# Reshaping a minibinder against a Pseudoclavibacter redoxin domain-containing protein

Target sequence: MITTLPPFALPDQFGAVVRREDLAGPICLVFYPHAFTPVCTGELDRLAAAHDRFHAAGVHLLAASTDPVSALAAWHRATPRPFPLLSDFWPHGALAAACEAFDPATGDARRVSLWADADGRVVDRVSSPAGSPRPGEWYERMLRAASPAAQPRAGTPPTGASEAAPAGAPGGPGRI

Starting binder, 65 residues: NEYSELGKYFKEIVEDLGIHLKKAKKAGKLEEPYKYILNKYSEFFEENPKAKKKLEEKYKKIKKQ

The site on this redoxin domain-containing protein combines a helical stretch, from V69 to A78, with loops bearing aromatic residues (H34, F36, F89, W90, H92) and acidic ones (D67, D108). The binder covers it with two helices. Every structure and binding effect described here is computed, not measured. Each variant is compared with the baseline, the best design up to that point.

## K23→M + A24→V + Y41→W

Placed in the starting design, these substitutions shift predicted binding very unfavorably. Binder K23 and A24 originally rest against target W90, while binder Y41 contacts target H34 and P68 and hydrogen-bonds to D67. The variant has no reliable modelled placement. Losing the tyrosine hydroxyl may matter, but the three effects cannot be separated.

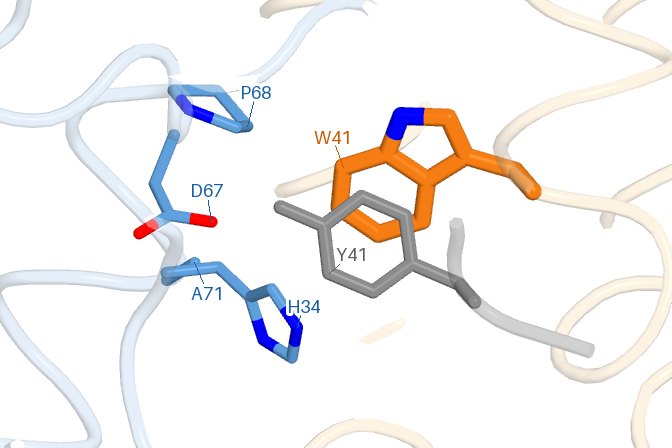
Y41→W near target H34, D67 and P68, with the old side chain gray, the new one orange and target residues blue. These views use one predicted model apiece and draw its polar contacts as dashes; the text follows the consensus of the predictions, so the two can differ.

## K8→E

Compared with the baseline, the binder carrying K8→E shows a large loss of predicted affinity. K8, in the binder's first helix, has no consistent target partner, yet reversing its charge leaves the binding mode uncertain. The contacts do not explain this.

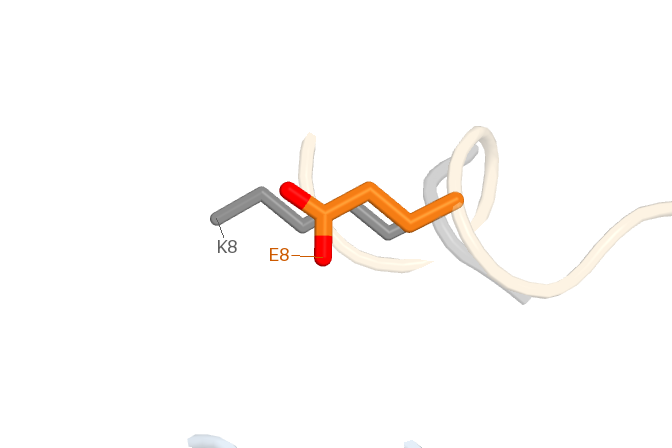
K8→E, with no target residue near enough to draw.

## D16→M

In silico, D16→M should lower affinity sharply. Binder D16 hydrogen-bonds to the backbone of target V69 and S70 and to the S70 side chain. Methionine is a poor stand-in for a carboxylate's oxygens, which plausibly explains why no dependable complex emerges.

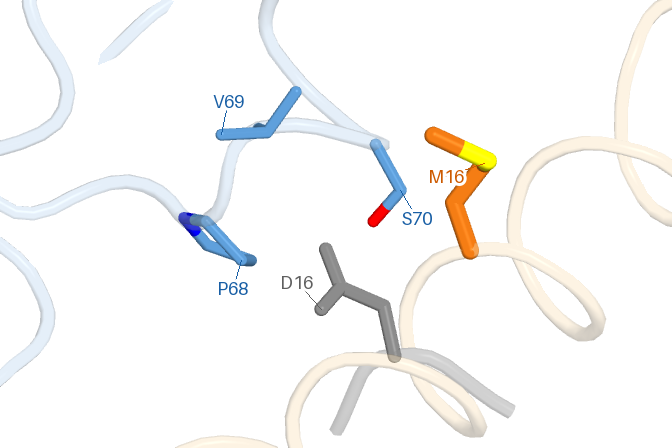
D16→M beside target P68, V69 and S70.

## K40→Y

The binder bearing K40→Y is predicted to engage the target far less tightly than the baseline does. K40, in the binder's second helix, forms salt bridges with target D67 and D108 and a hydrogen bond to the target P33 backbone. A neutral ring cannot supply that charge pairing, a likely reason the variant's placement becomes uncertain.

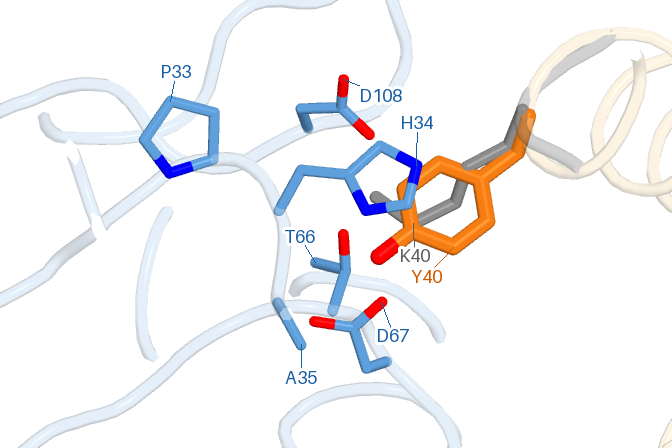
K40→Y, overlaid on the earlier design's pose, among target P33, H34, D67 and D108.

## H20→G

The predicted outcome for H20→G, relative to the baseline, is a gain. Binder H20 lies against target F89, whereas glycine only grazes F89 and W90. Binder I13, D16 and L17 gain contacts with target A71, P68 and F89, respectively, although binder Y36 loses some interactions. Removing the ring may let the first helix settle closer. G20 is carried forward.

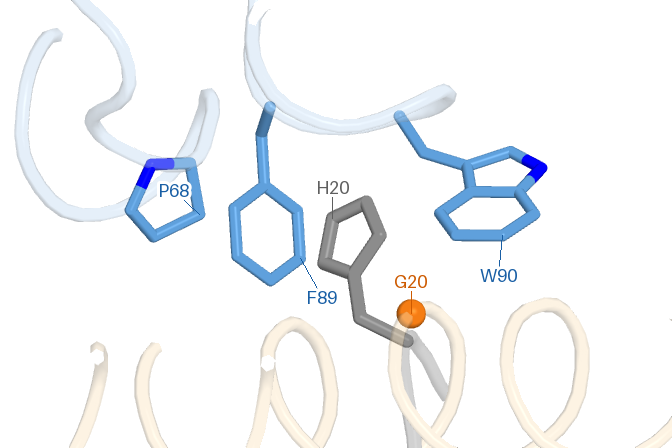
H20→G near target P68, F89 and W90.

## Y34→F

In the new baseline, Y34→F shifts computed binding unfavorably. Neither side chain consistently reaches the target. Binder Y36 trades its hydrogen bond to target P104 for bonds to T66, G107 and D108, and binder I13 loses target A71. These indirect changes offer no clear explanation.

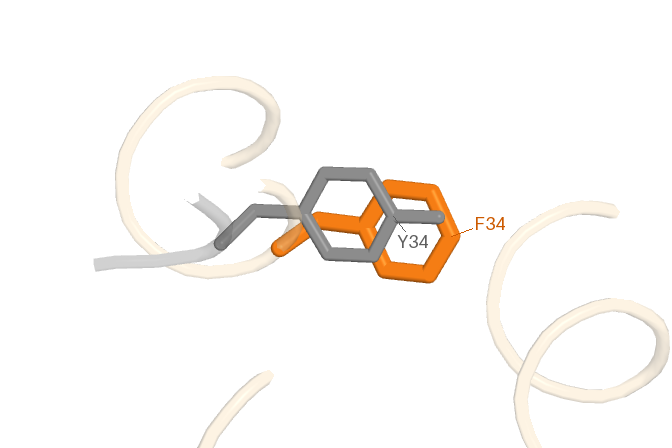
Y34→F, with no target residue within drawing range.

## E2→A + Y41→D

Against the baseline, this variant shows a steep loss of predicted affinity. Beforehand, binder E2 touches target F36, and binder Y41 meets target P68 and D67; afterward, the complex cannot be modelled with confidence. An aspartate facing target D67 could be repelled, though either substitution may be responsible.

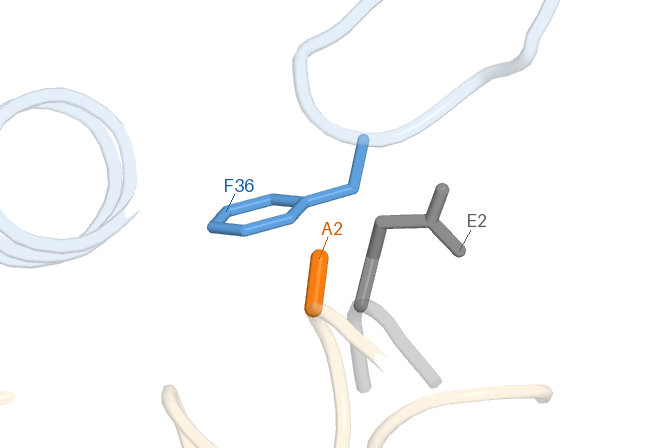
E2→A beside target F36.

## Y9→F

By computation, Y9→F should greatly lower affinity. Binder Y9 leans on target A74 and R77, and without its hydroxyl no well-defined binding mode is found. Since Y9 shows no hydrogen bond to the target, its contacts leave the size of this loss unexplained.

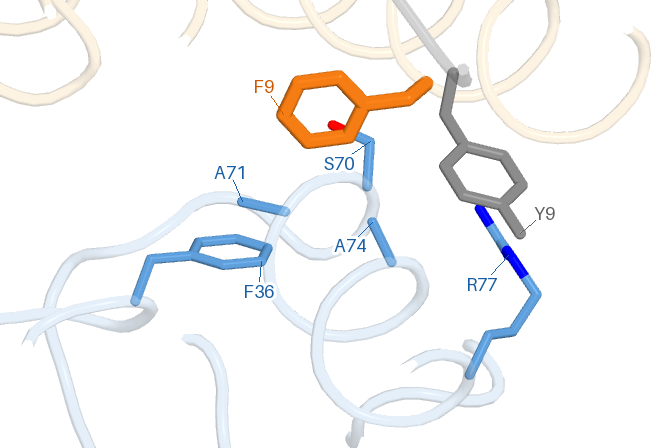
Y9→F near target F36, A74 and R77.

## D16→E + Y36→Q

The binder bearing this pair is expected to engage the target far more tightly than the baseline does. Binder E16 keeps aspartate's hydrogen bonds to target V69 and S70, and its longer side chain now rests against V69. Binder Q36 exchanges tyrosine's broad contact around target H92 and F102 for a smaller footprint, bonding to the target P104 and A105 backbone and touching T106.

Elsewhere, binder K40 gains a salt bridge with target D67, while some contacts with target F89 and W90 lapse. This variant alone cannot apportion the credit, and both substitutions are kept.

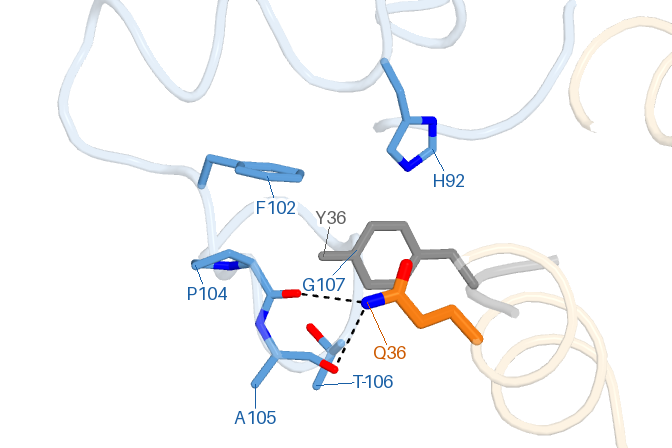
Y36→Q among target H92, F102, P104, A105 and T106.

## E5→I + P33→L + N39→R

With the baseline as reference, the modelled outcome for this trio is a gain. Binder I5 retains the contact with target A78, now through a nonpolar side chain suited to alanine. Binder L33 and R39 reach target H92 and T106, respectively, where their predecessors have no lasting contact. The wider interface may outweigh the loss of binder K40's salt bridge to target D67. All three join the baseline.

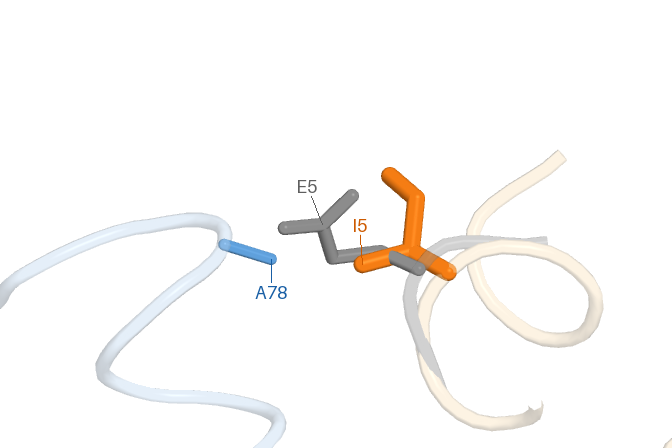
E5→I beside target A78.

## A27→E

Placed in the baseline, A27→E leaves predicted binding about where it was. Both side chains touch target W90, and the added charge finds no partner, so the binder keeps A27.

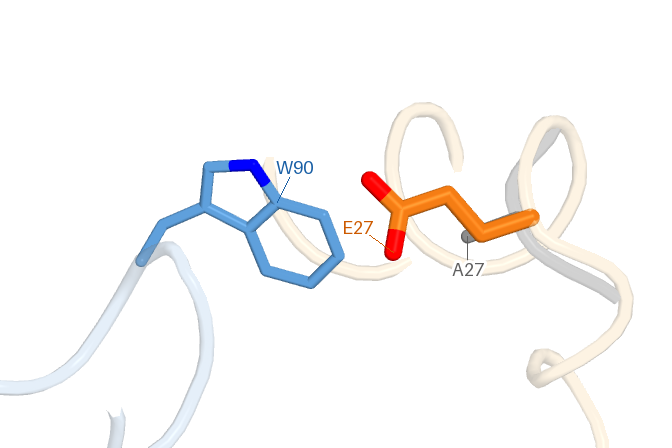
A27→E beside target W90.

## A24→N

Compared with the baseline, the binder carrying A24→N shows a large drop in computed affinity. Binder A24 sits against target W90, and the variant has no trustworthy placement. A larger, polar side chain probably fits poorly against that part of the indole ring.

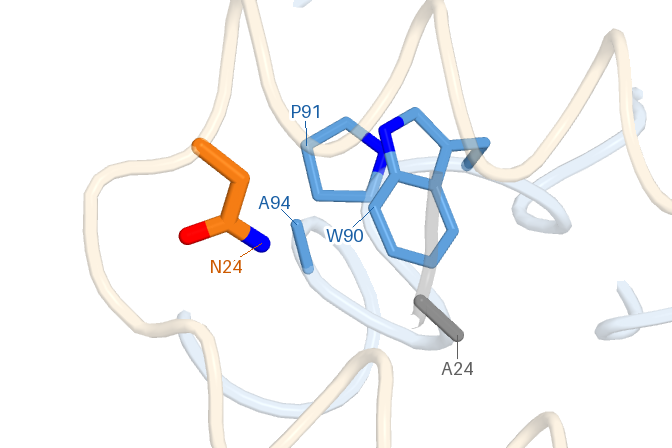
A24→N, overlaid on the earlier design's pose, near target W90, P91 and A94.

## Q36→Y

In silico, Q36→Y should not appreciably alter affinity. Glutamine's hydrogen bonds to target H92 and P104 give way to tyrosine's bonds to target T66, G107 and D108, apparently an even trade. This reversal suggests that D16→E supplies most of the earlier paired gain, although the surrounding sequence now differs. The binder retains Q36.

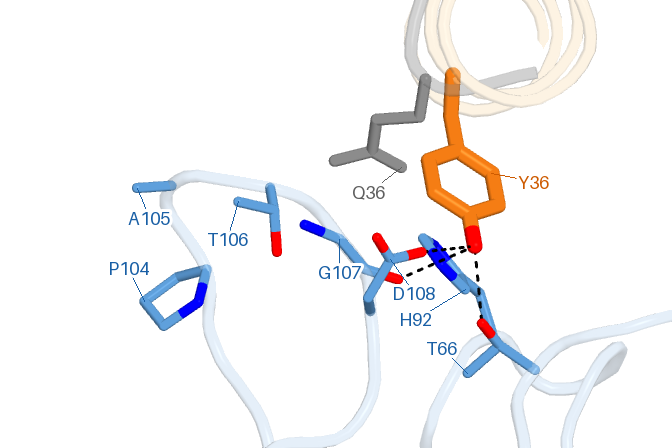
Q36→Y among target T66, H92, P104, G107 and D108.

## K40→R

The binder bearing K40→R is predicted to hold the target about as tightly as the baseline does. Arginine preserves the salt bridge to target D108 and adds hydrogen bonds to target H92 and the T66 backbone. Taken with K40→Y, this suggests that positive charge matters more than extra bonds. Lysine stays.

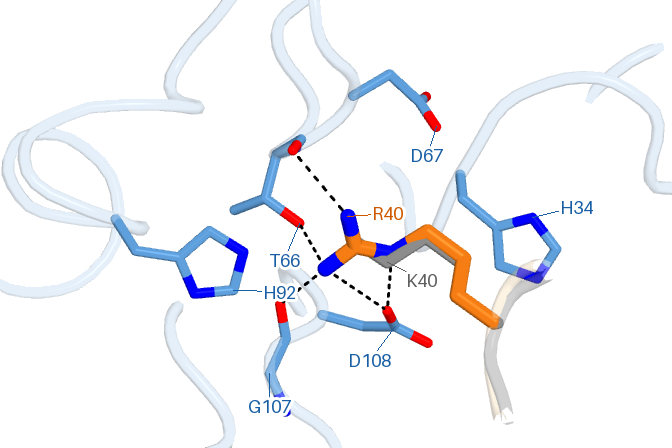
K40→R among target H34, T66, H92 and D108.

## E12→F + I13→L + E16→F

The computed outcome for these substitutions, relative to the baseline, is a heavy loss. Binder position 12 only skims target S70 in either form, and binder L13 touches target S70 and A71 more lightly than isoleucine does. Binder F16 still contacts the target but forfeits the hydrogen bonds to V69 and S70. That is the likeliest cause, echoing D16→M.

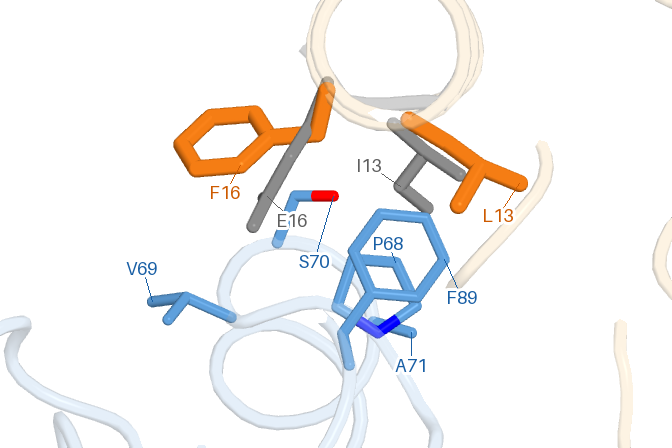
E16→F and I13→L near target P68, V69, S70 and A71.

## I13→L

Placed alone in the baseline, I13→L shifts predicted binding favorably. Isoleucine presses against target S70 and A71, whereas leucine merely brushes them and P68. Meanwhile, binder Y3 gains a hydrogen bond to target H34, and binder K40 trades its bond to target G107 for bonds to target P33 and H34.

Leucine's shape may allow better seating elsewhere, and it is kept. The preceding variant's loss therefore points to one or both phenylalanines.

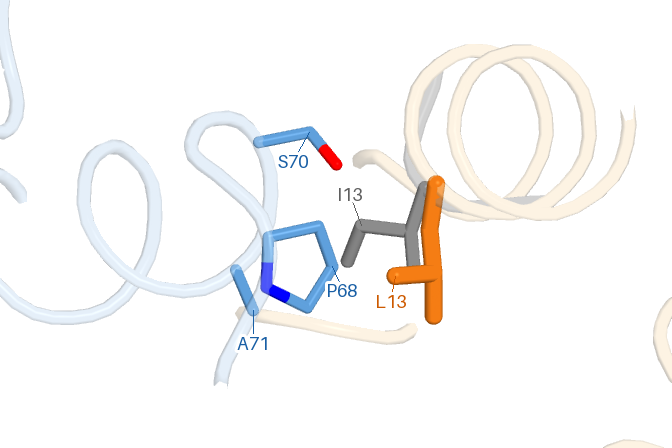
I13→L beside target P68, S70 and A71.

## The resulting binder

The best design overall: NEYSILGKYFKELVEELGIGLKKAKKAGKLEELYKQILRKYSEFFEENPKAKKKLEEKYKKIKKQ

It carries E5→I + I13→L + D16→E + H20→G + P33→L + Y36→Q + N39→R. Its interface is modelled with confidence, and its predicted binding is far better than the starting design's.

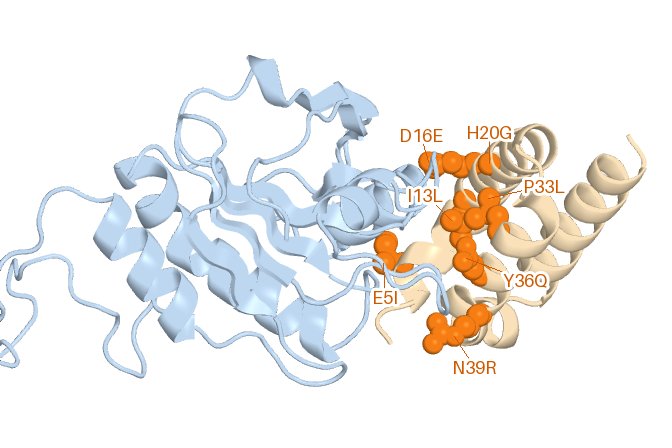
The final complex, with the target pale blue, the binder pale orange and side chains that differ from the start as orange spheres.

## What this target wants from a binder

The predictions favor two polar anchors. One is a carboxylate at binder position 16, probably best as glutamate, hydrogen-bonding to target V69 and S70. The other is lysine or arginine at binder position 40, paired with target D108.

Around target F89 and W90, they favor small residues at binder positions 20 and 24, with nonpolar L17, L33 and I37 alongside. Leucine is preferred to isoleucine at binder position 13, while position 27 accepts alanine or glutamate and position 36 accepts glutamine or tyrosine.

The predictions argue against a hydrophobic residue at binder position 16, tyrosine at 40 and asparagine at 24. They also favor retaining binder K8 and Y9, for reasons the contacts do not reveal. Binder Y41, which bonds to target D67, appears worth keeping too, though it is only ever replaced alongside other substitutions.